# Mutating a minibinder against an Azospirillum TonB family protein

Our target is a TonB family protein from Azospirillum: MAGNRDGVAAAGSAAGTAMGSGMNGSAVADAGAGVGSGGADAMRVYLEEVRRRLQARLAVPAEARRLRLGGTVLVRFTVQGDGSVPGESMAVLSGPGVAVLERAALETVARTAPFPPPPKPATVEVPVLFAVSVR

Our starting binder: SKKEILLSKFRNYFKKLKKAAGKDEELIIKYVDEMQKLFIELYESGLFDKEVAKAYNNLAAFVIEIDKEL

Computed backbone of the complex, before any changes:
Amino acid sequence: MAGNRDGVAAAGSAAGTAMGSGMNGSAVADAGAGVGSGGADAMRVYLEEVRRRLQARLAVPAEARRLRLGGTVLVRFTVQGDGSVPGESMAVLSGPGVAVLERAALETVARTAPFPPPPKPATVEVPVLFAVSVR
Amino acid sequence: SKKEILLSKFRNYFKKLKKAAGKDEELIIKYVDEMQKLFIELYESGLFDKEVAKAYNNLAAFVIEIDKEL
């Protein structure tokens, strides 16, 4: 698991320090395995990778850090069969109403493309998460 | 459901945050941090749908207003 950060991605699962049993990070509910509709499952798994790549490449603008601006931006874009994203396909569907964050989200998509080839070309909607913080 | 449990915890923390606002900066930081952890868990669990996103952006808007007062 290259790039696994302690307590970040897998920790939703790493059972943190609690260990108990509650959260096992591999408990992605589709363990049903019998994935009758392989296309839907494959796309869902693909979108998790897209989301992960976007968050890994996210650069918080200096203005947003200085002003402690946060929120989530829902970005729509088309991923072609080779993983490329046409610039004109990108749009913000919703967000916190903060232009600098919405622009950063679109720039992150552009910077992260090309993605791995998708199971099939598709227009996708992916949330980009900007941390909320106080001082 | 996991989503409903986490959103319920979020609502409880938001009530505490509103009480701390304007009074106790350390508690504000603590509660926002705890709420952020809940949303990261929702995000990594694939449960970040439109309802969760709206709740997150409500928190973000509230924090911006608090920061203006600070």

Every structure and outcome here is computed, with effects judged by comparing predicted interfaces rather than measured.

## Tyrosine 56 to methionine, valine 63 to tyrosine

Each candidate mutates the template, our best binder so far. Here, Tyr56 lies against target Gly71, Thr72, Leu129 and Val132, hydrogen-bonding to the backbone of Phe130 and Val132. Val63, also on helix 3, touches target Val132 and Val134.

Predicted binding outlook: strongly negative. No reliable pose emerges. Methionine cannot replace those hydrogen bonds, and tyrosine may crowd position 63.

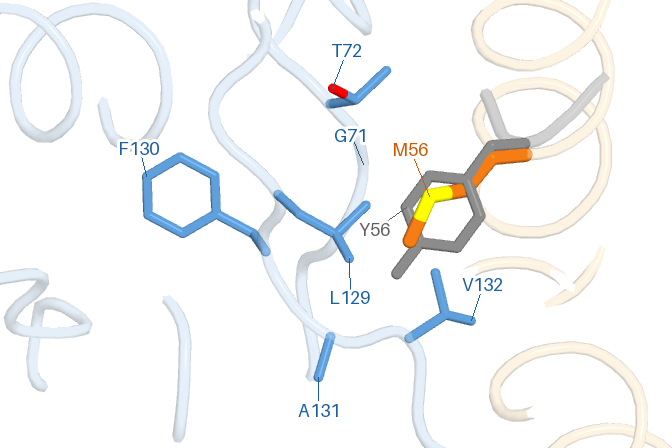
Tyrosine 56 to methionine, overlaid on the earlier pose near target Phe130 and Val132, with old side chain gray, new orange and target blue. These views use one predicted model apiece and draw its polar contacts as dashes; the description keeps to bonds found in a majority of the models.

## Isoleucine 29 to phenylalanine, valine 32 to isoleucine

Both helix 2 residues rest on target Val134.

I'd call this pair a predicted loser for binding. Ile32 keeps Val134, but Phe29 moves to target Arg135. The binder shifts, perhaps to accommodate the bulk, and new contacts elsewhere don't compensate.

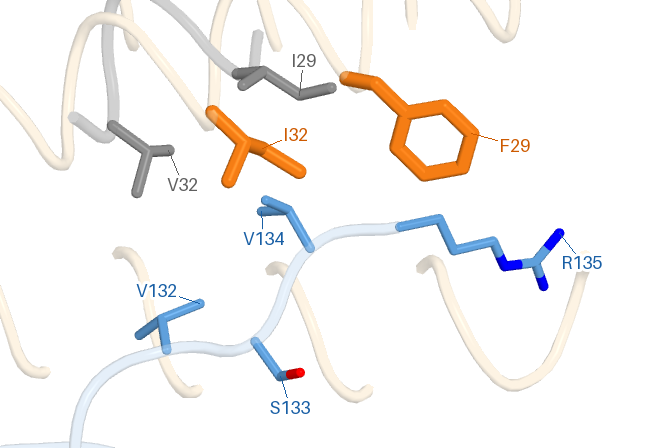
Isoleucine 29 to phenylalanine and valine 32 to isoleucine, near target Val134 and Arg135.

## Glutamate 25 to threonine, tyrosine 43 to arginine

On helix 2, Glu25 grazes target Arg135. Tyr43 contacts target Arg51, Pro127 and Leu129, hydrogen-bonding to Gln55 and the Pro127 backbone.

Basically, these mutations push predicted binding far downward. The docking becomes uncertain, possibly because Arg43 brings positive charge beside target Arg51.

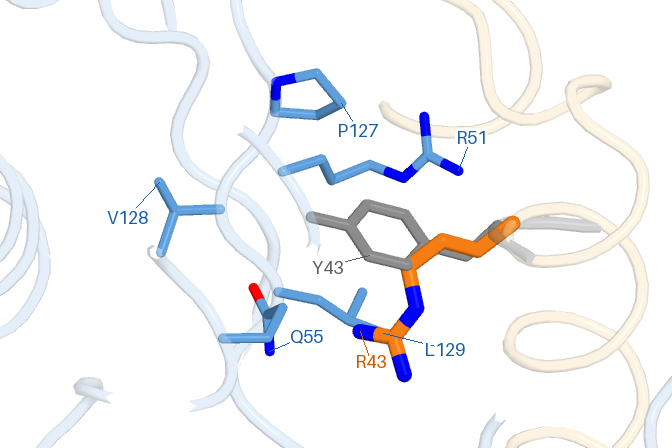
Tyrosine 43 to arginine, overlaid on the earlier pose near target Arg51 and Pro127.

## Phenylalanine 48 to methionine, lysine 50 to leucine

Loop residue Phe48 touches target Thr72 and Leu129; Lys50, on helix 3, has no lasting partner.

In silico, affinity improves, making this our template. The binder shifts: Met48 reaches target Pro127, Leu50 brushes target Leu74 and Ser94, and binder Phe39 meets target Leu129. Flexible methionine and nonpolar leucine may both suit these strands.

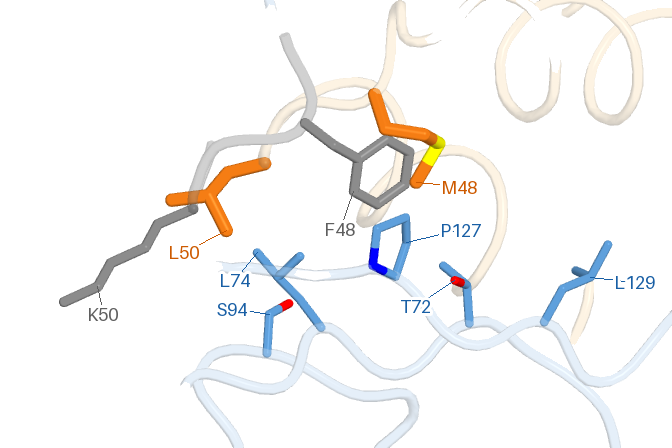
Phenylalanine 48 to methionine and lysine 50 to leucine, near target Leu74 and Pro127.

## Phenylalanine 39 to asparagine, tyrosine 43 to valine

Phe39, on helix 2, covers target Thr72 and Leu129, while Tyr43 spans target Arg51, Gln55, Pro127 and Leu129.

Predicted binding outlook: negative. Asn39 only skims its partners, and Val43 retains just Arg51. Removing both rings probably sacrifices packing along with tyrosine's hydrogen bonds.

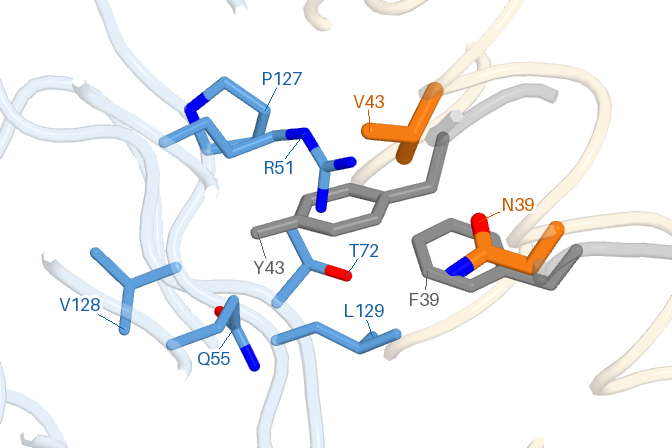
Phenylalanine 39 to asparagine and tyrosine 43 to valine, near target Arg51 and Leu129.

## Tyrosine 43 to histidine, aspartate 67 to asparagine

Tyr43 again starts out hydrogen-bonded to target Gln55 and Pro127. Asp67, on helix 3, forms a salt bridge with target Arg68.

I'd call this a big predicted winner, and our new template. In a shifted pose, His43 keeps tyrosine's neighbors and the Pro127 bond, and its backbone bonds to target Arg51. Asn67 leans on Arg68 and bonds to the target backbone at Ser133 and Arg135. A compact polar ring may fit better, and an amide can donate hydrogen bonds where aspartate cannot; either could drive the gain.

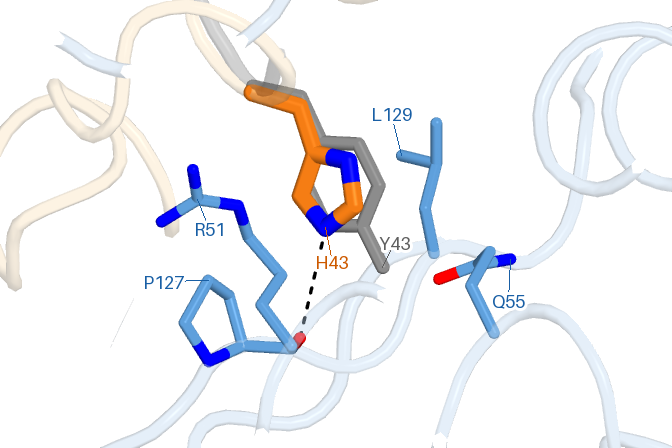
Tyrosine 43 to histidine, with the old binder overlaid on the new pose, near target Arg51 and Pro127.

## Glutamate 25 to lysine

Glu25 now makes a salt bridge with target Arg135.

Basically, this mutation pushes predicted binding downward. Lys25 finds no stable partner, presumably because reversing the charge removes the attraction.

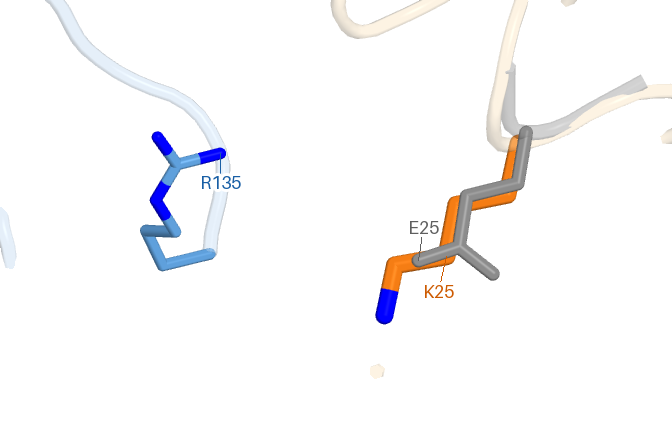
Glutamate 25 to lysine, near target Arg135.

## Leucine 70 to glutamine

The binder's last residue rests against target Arg135.

In silico, affinity declines relative to the template. Gln70 keeps that contact, but the binder moves and Tyr56 loses its bond to target Phe130, so the cost may be indirect.

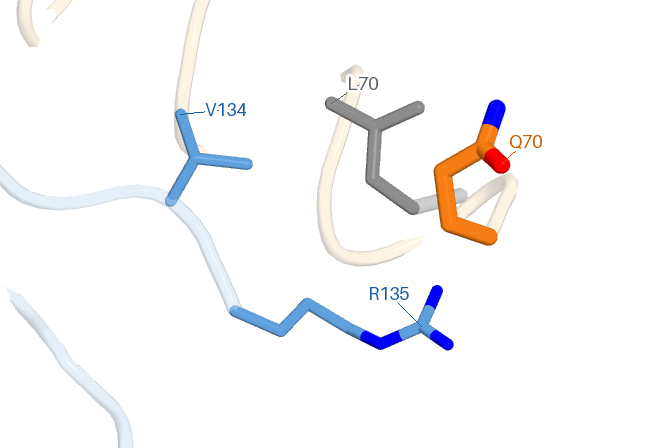
Leucine 70 to glutamine, near target Val134 and Arg135.

## Glutamate 4 to lysine, tyrosine 56 to phenylalanine

Glu4, on helix 1, has no regular target contact. Tyr56 bonds to the target backbone at Phe130 and Val132.

Predicted binding outlook: negative. Lys4 stays unengaged. Phe56 preserves the packing but neither bond, and binder His43 loses its hydrogen bonds too. The missing hydroxyl is the likelier cause.

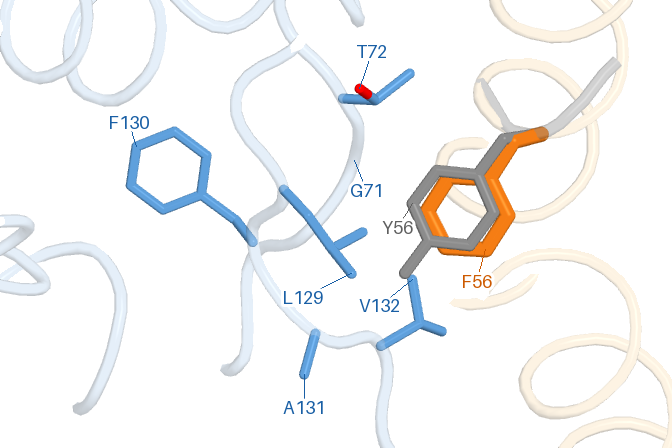
Tyrosine 56 to phenylalanine, near target Phe130 and Val132.

## Glutamate 44 to threonine, leucine 50 to methionine

Glu44, on helix 2, brushes target Ser13 and Arg51; Leu50 now sits against target Leu74.

I'd call these mutations a heavy predicted loser. Thr44 grazes target Glu48, Met50 hardly reaches Leu74, and binder His43 loses its hydrogen bonds. Glutamate's charge near Arg51 or leucine's branched shape may matter.

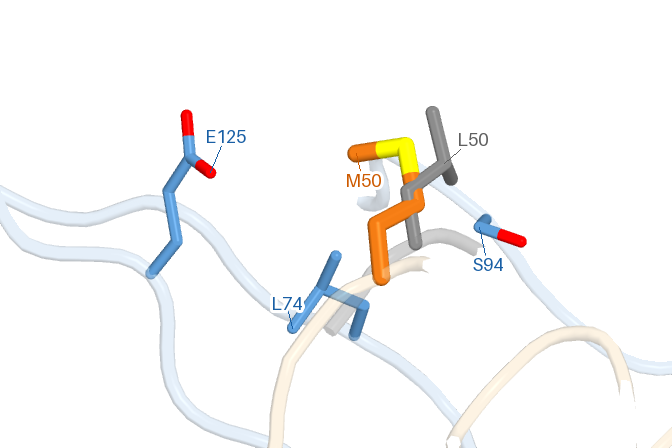
Leucine 50 to methionine, near target Leu74 and Ser94.

## Lysine 68 to alanine

The binder's Lys68, on helix 3, makes no consistent target contact.

Basically, this pushes predicted binding downward. Alanine is equally detached, yet binder His43 loosens from target Arg51, Gln55 and Leu129. Local contacts don't explain why.

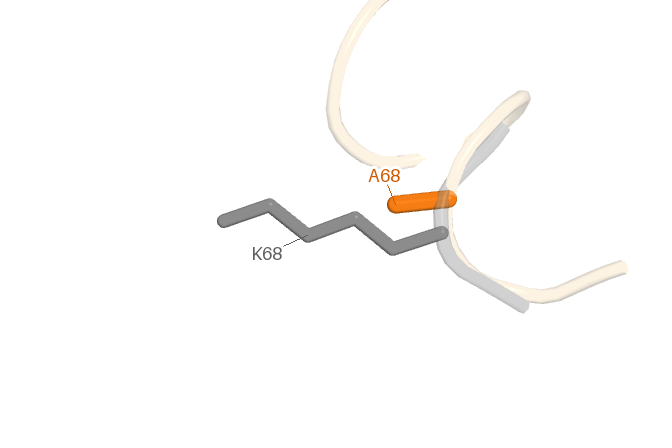
Lysine 68 to alanine, with no target residue close enough to draw.

## Aspartate 33 to leucine, asparagine 57 to leucine

Asp33, on helix 2, lacks a steady partner. Asn57, on helix 3, touches target Pro96 and hydrogen-bonds to the Thr72 backbone.

In silico, affinity falls far below the template's, with no dependable pose. Leucine at 57 cannot supply that bond, a plausible cause.

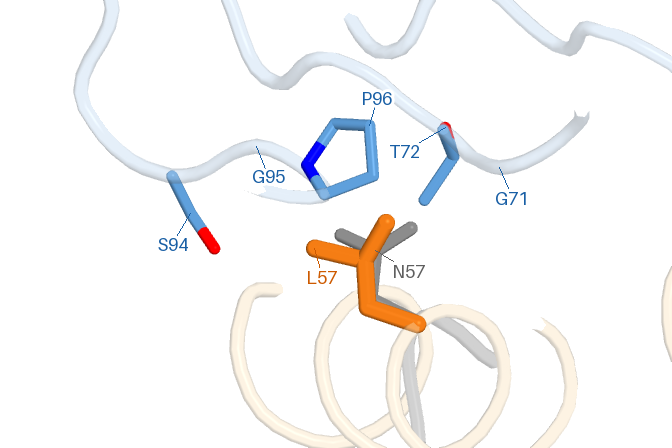
Asparagine 57 to leucine, overlaid on the earlier pose near target Thr72 and Pro96.

## Valine 32 to isoleucine, glutamate 44 to glutamine

Val32 contacts target Val134, and Glu44 skims target Ser13 and Arg51.

Predicted binding outlook: strongly negative. Ile32 holds Val134, but Gln44 disengages. As the binder shifts, Ile29 leaves target Val134 and Tyr56 loses its bond to target Phe130. Both mutations echo earlier losses, so extra bulk or lost charge could be responsible.

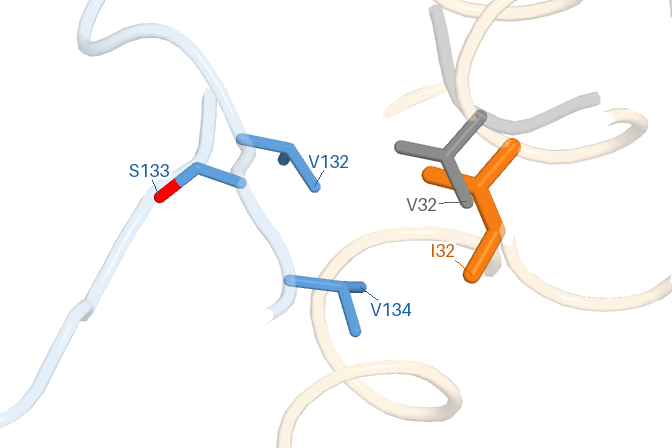
Valine 32 to isoleucine, near target Val134.

## Leucine 50 to methionine, asparagine 67 to proline

Leu50 meets target Leu74. Asn67 touches target Arg68 and bonds to the Ser133 and Arg135 backbone.

I'd call this a major predicted loser. Met50 makes only glancing contact, Pro67 nothing lasting, and binder Tyr56 again loses its bond to target Phe130. Proline donates no hydrogen bonds and may distort the helix.

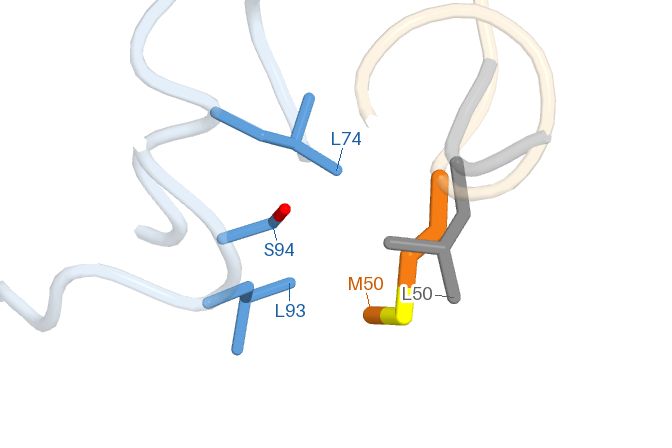
Leucine 50 to methionine, near target Leu74 and Ser94.

## Leucine 59 to phenylalanine

Leu59, on helix 3, now scarcely reaches target Val132.

Basically, this mutation pushes predicted binding upward, so we carry it forward. The pose adjusts and Phe59 settles against Val132, probably filling nonpolar space that leucine left open.

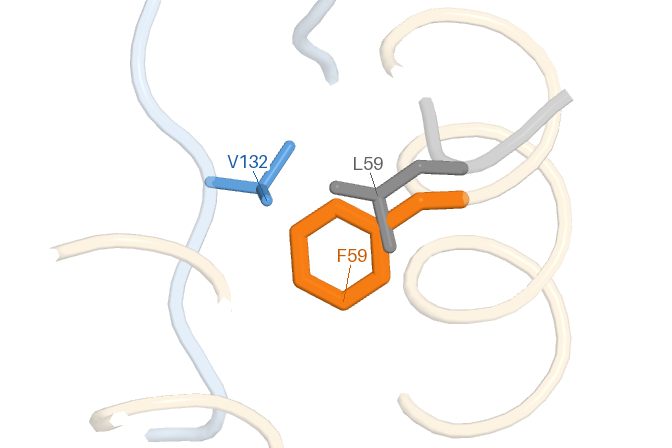
Leucine 59 to phenylalanine, near target Val132.

## Phenylalanine 10 to alanine, leucine 70 to glutamine

Phe10, on helix 1, has no stable target contact; Leu70 now only brushes target Val134 and Arg135.

In silico, affinity improves, giving us a new template. Ala10 stays unengaged and Gln70 grazes Arg135. The binder shifts, bringing Gln36 onto target Val132 and Met48 onto target Thr72 and Leu129, which may explain the gain. Gln70 alone hurt an earlier template, so Ala10 or the changed context may be responsible.

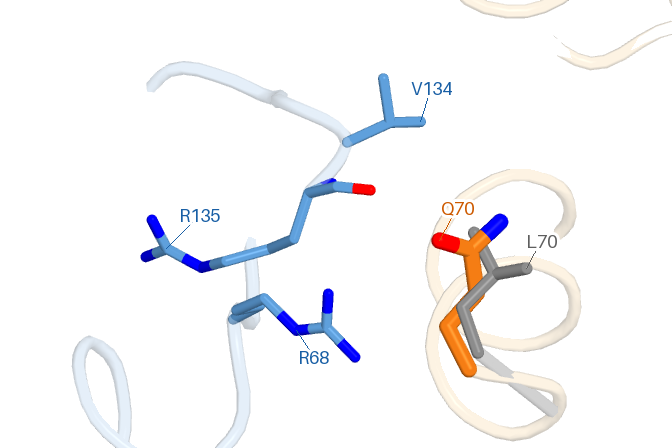
Leucine 70 to glutamine, near target Val134 and Arg135.

## Aspartate 49 to glutamate, valine 63 to glutamine

Loop residue Asp49 has no regular partner, while Val63 rests on target Val132.

Predicted binding outlook: strongly negative. Glu49 remains free, and Gln63 turns to target Leu69 and the Arg68 backbone. Binder Ile29 and Val32 leave target Val134, and His43 loses its bond to target Pro127. A longer, polar residue at 63 may pull the binder out of place.

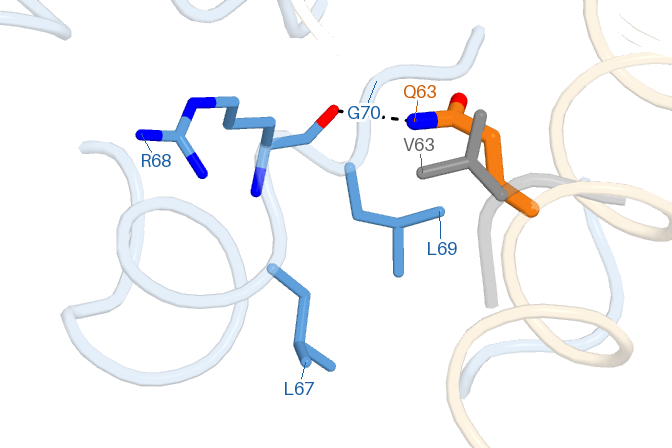
Valine 63 to glutamine, with the old binder overlaid on the new pose, near target Arg68 and Leu69.

## Leucine 47 to isoleucine, asparagine 67 to tyrosine

Loop residue Leu47 grazes target Met19. Asn67 hydrogen-bonds to target Arg68 and the Ser133 backbone.

I'd call this pair a big predicted loser. Ile47 disengages, binder Met48 leaves target Leu129, and Tyr67 trades the hydrogen bonds for contact with target Val134. That packing seems a poor substitute.

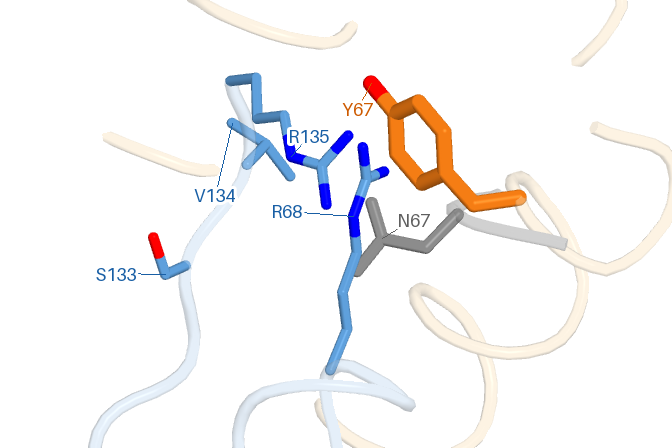
Asparagine 67 to tyrosine, near target Arg68, Ser133 and Val134.

## What this target wants

The best design carries Ala10, His43, Met48, Leu50, Phe59, Asn67 and Gln70, and is predicted to bind far better than the start, with a confidently modelled interface: SKKEILLSKARNYFKKLKKAAGKDEELIIKYVDEMQKLFIELHESGLMDLEVAKAYNNFAAFVIEINKEQ

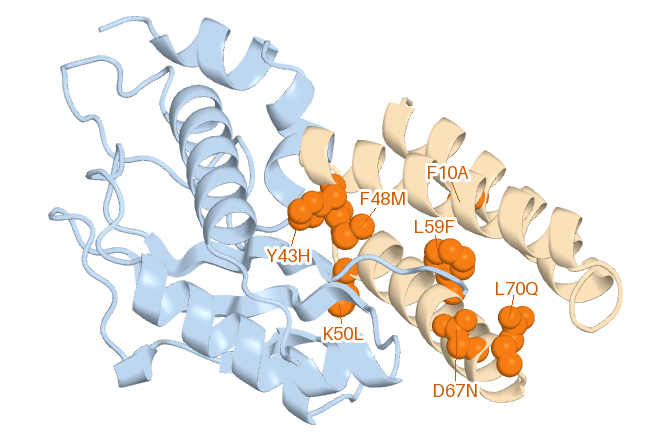
The final complex, target pale blue and binder pale orange, with mutated side chains as orange spheres.

The predictions favor polar groups that reach the target's exposed backbone: Tyr56 to Phe130 and Val132, Asn57 to Thr72, His43 to Pro127, Asn67 to Ser133 and Gln36 to Val132.

They also favor fitted nonpolar packing: Phe59 and Val63 on target Val132, Ile29 and Val32 on target Val134, Ile64 on target Leu69, and flexible Met48 across target Thr72, Pro127 and Leu129. Glutamates at binder positions 25 and 44 appear to suit target Arg135 and Arg51.

They disfavor positive charge at binder positions 25 and 43, extra bulk at 29, 32 and 63, methionine at 50, and losing the hydrogen-bonding groups at 56, 57 and 67. Most of these lessons come from paired mutations, so individual contributions remain inferences.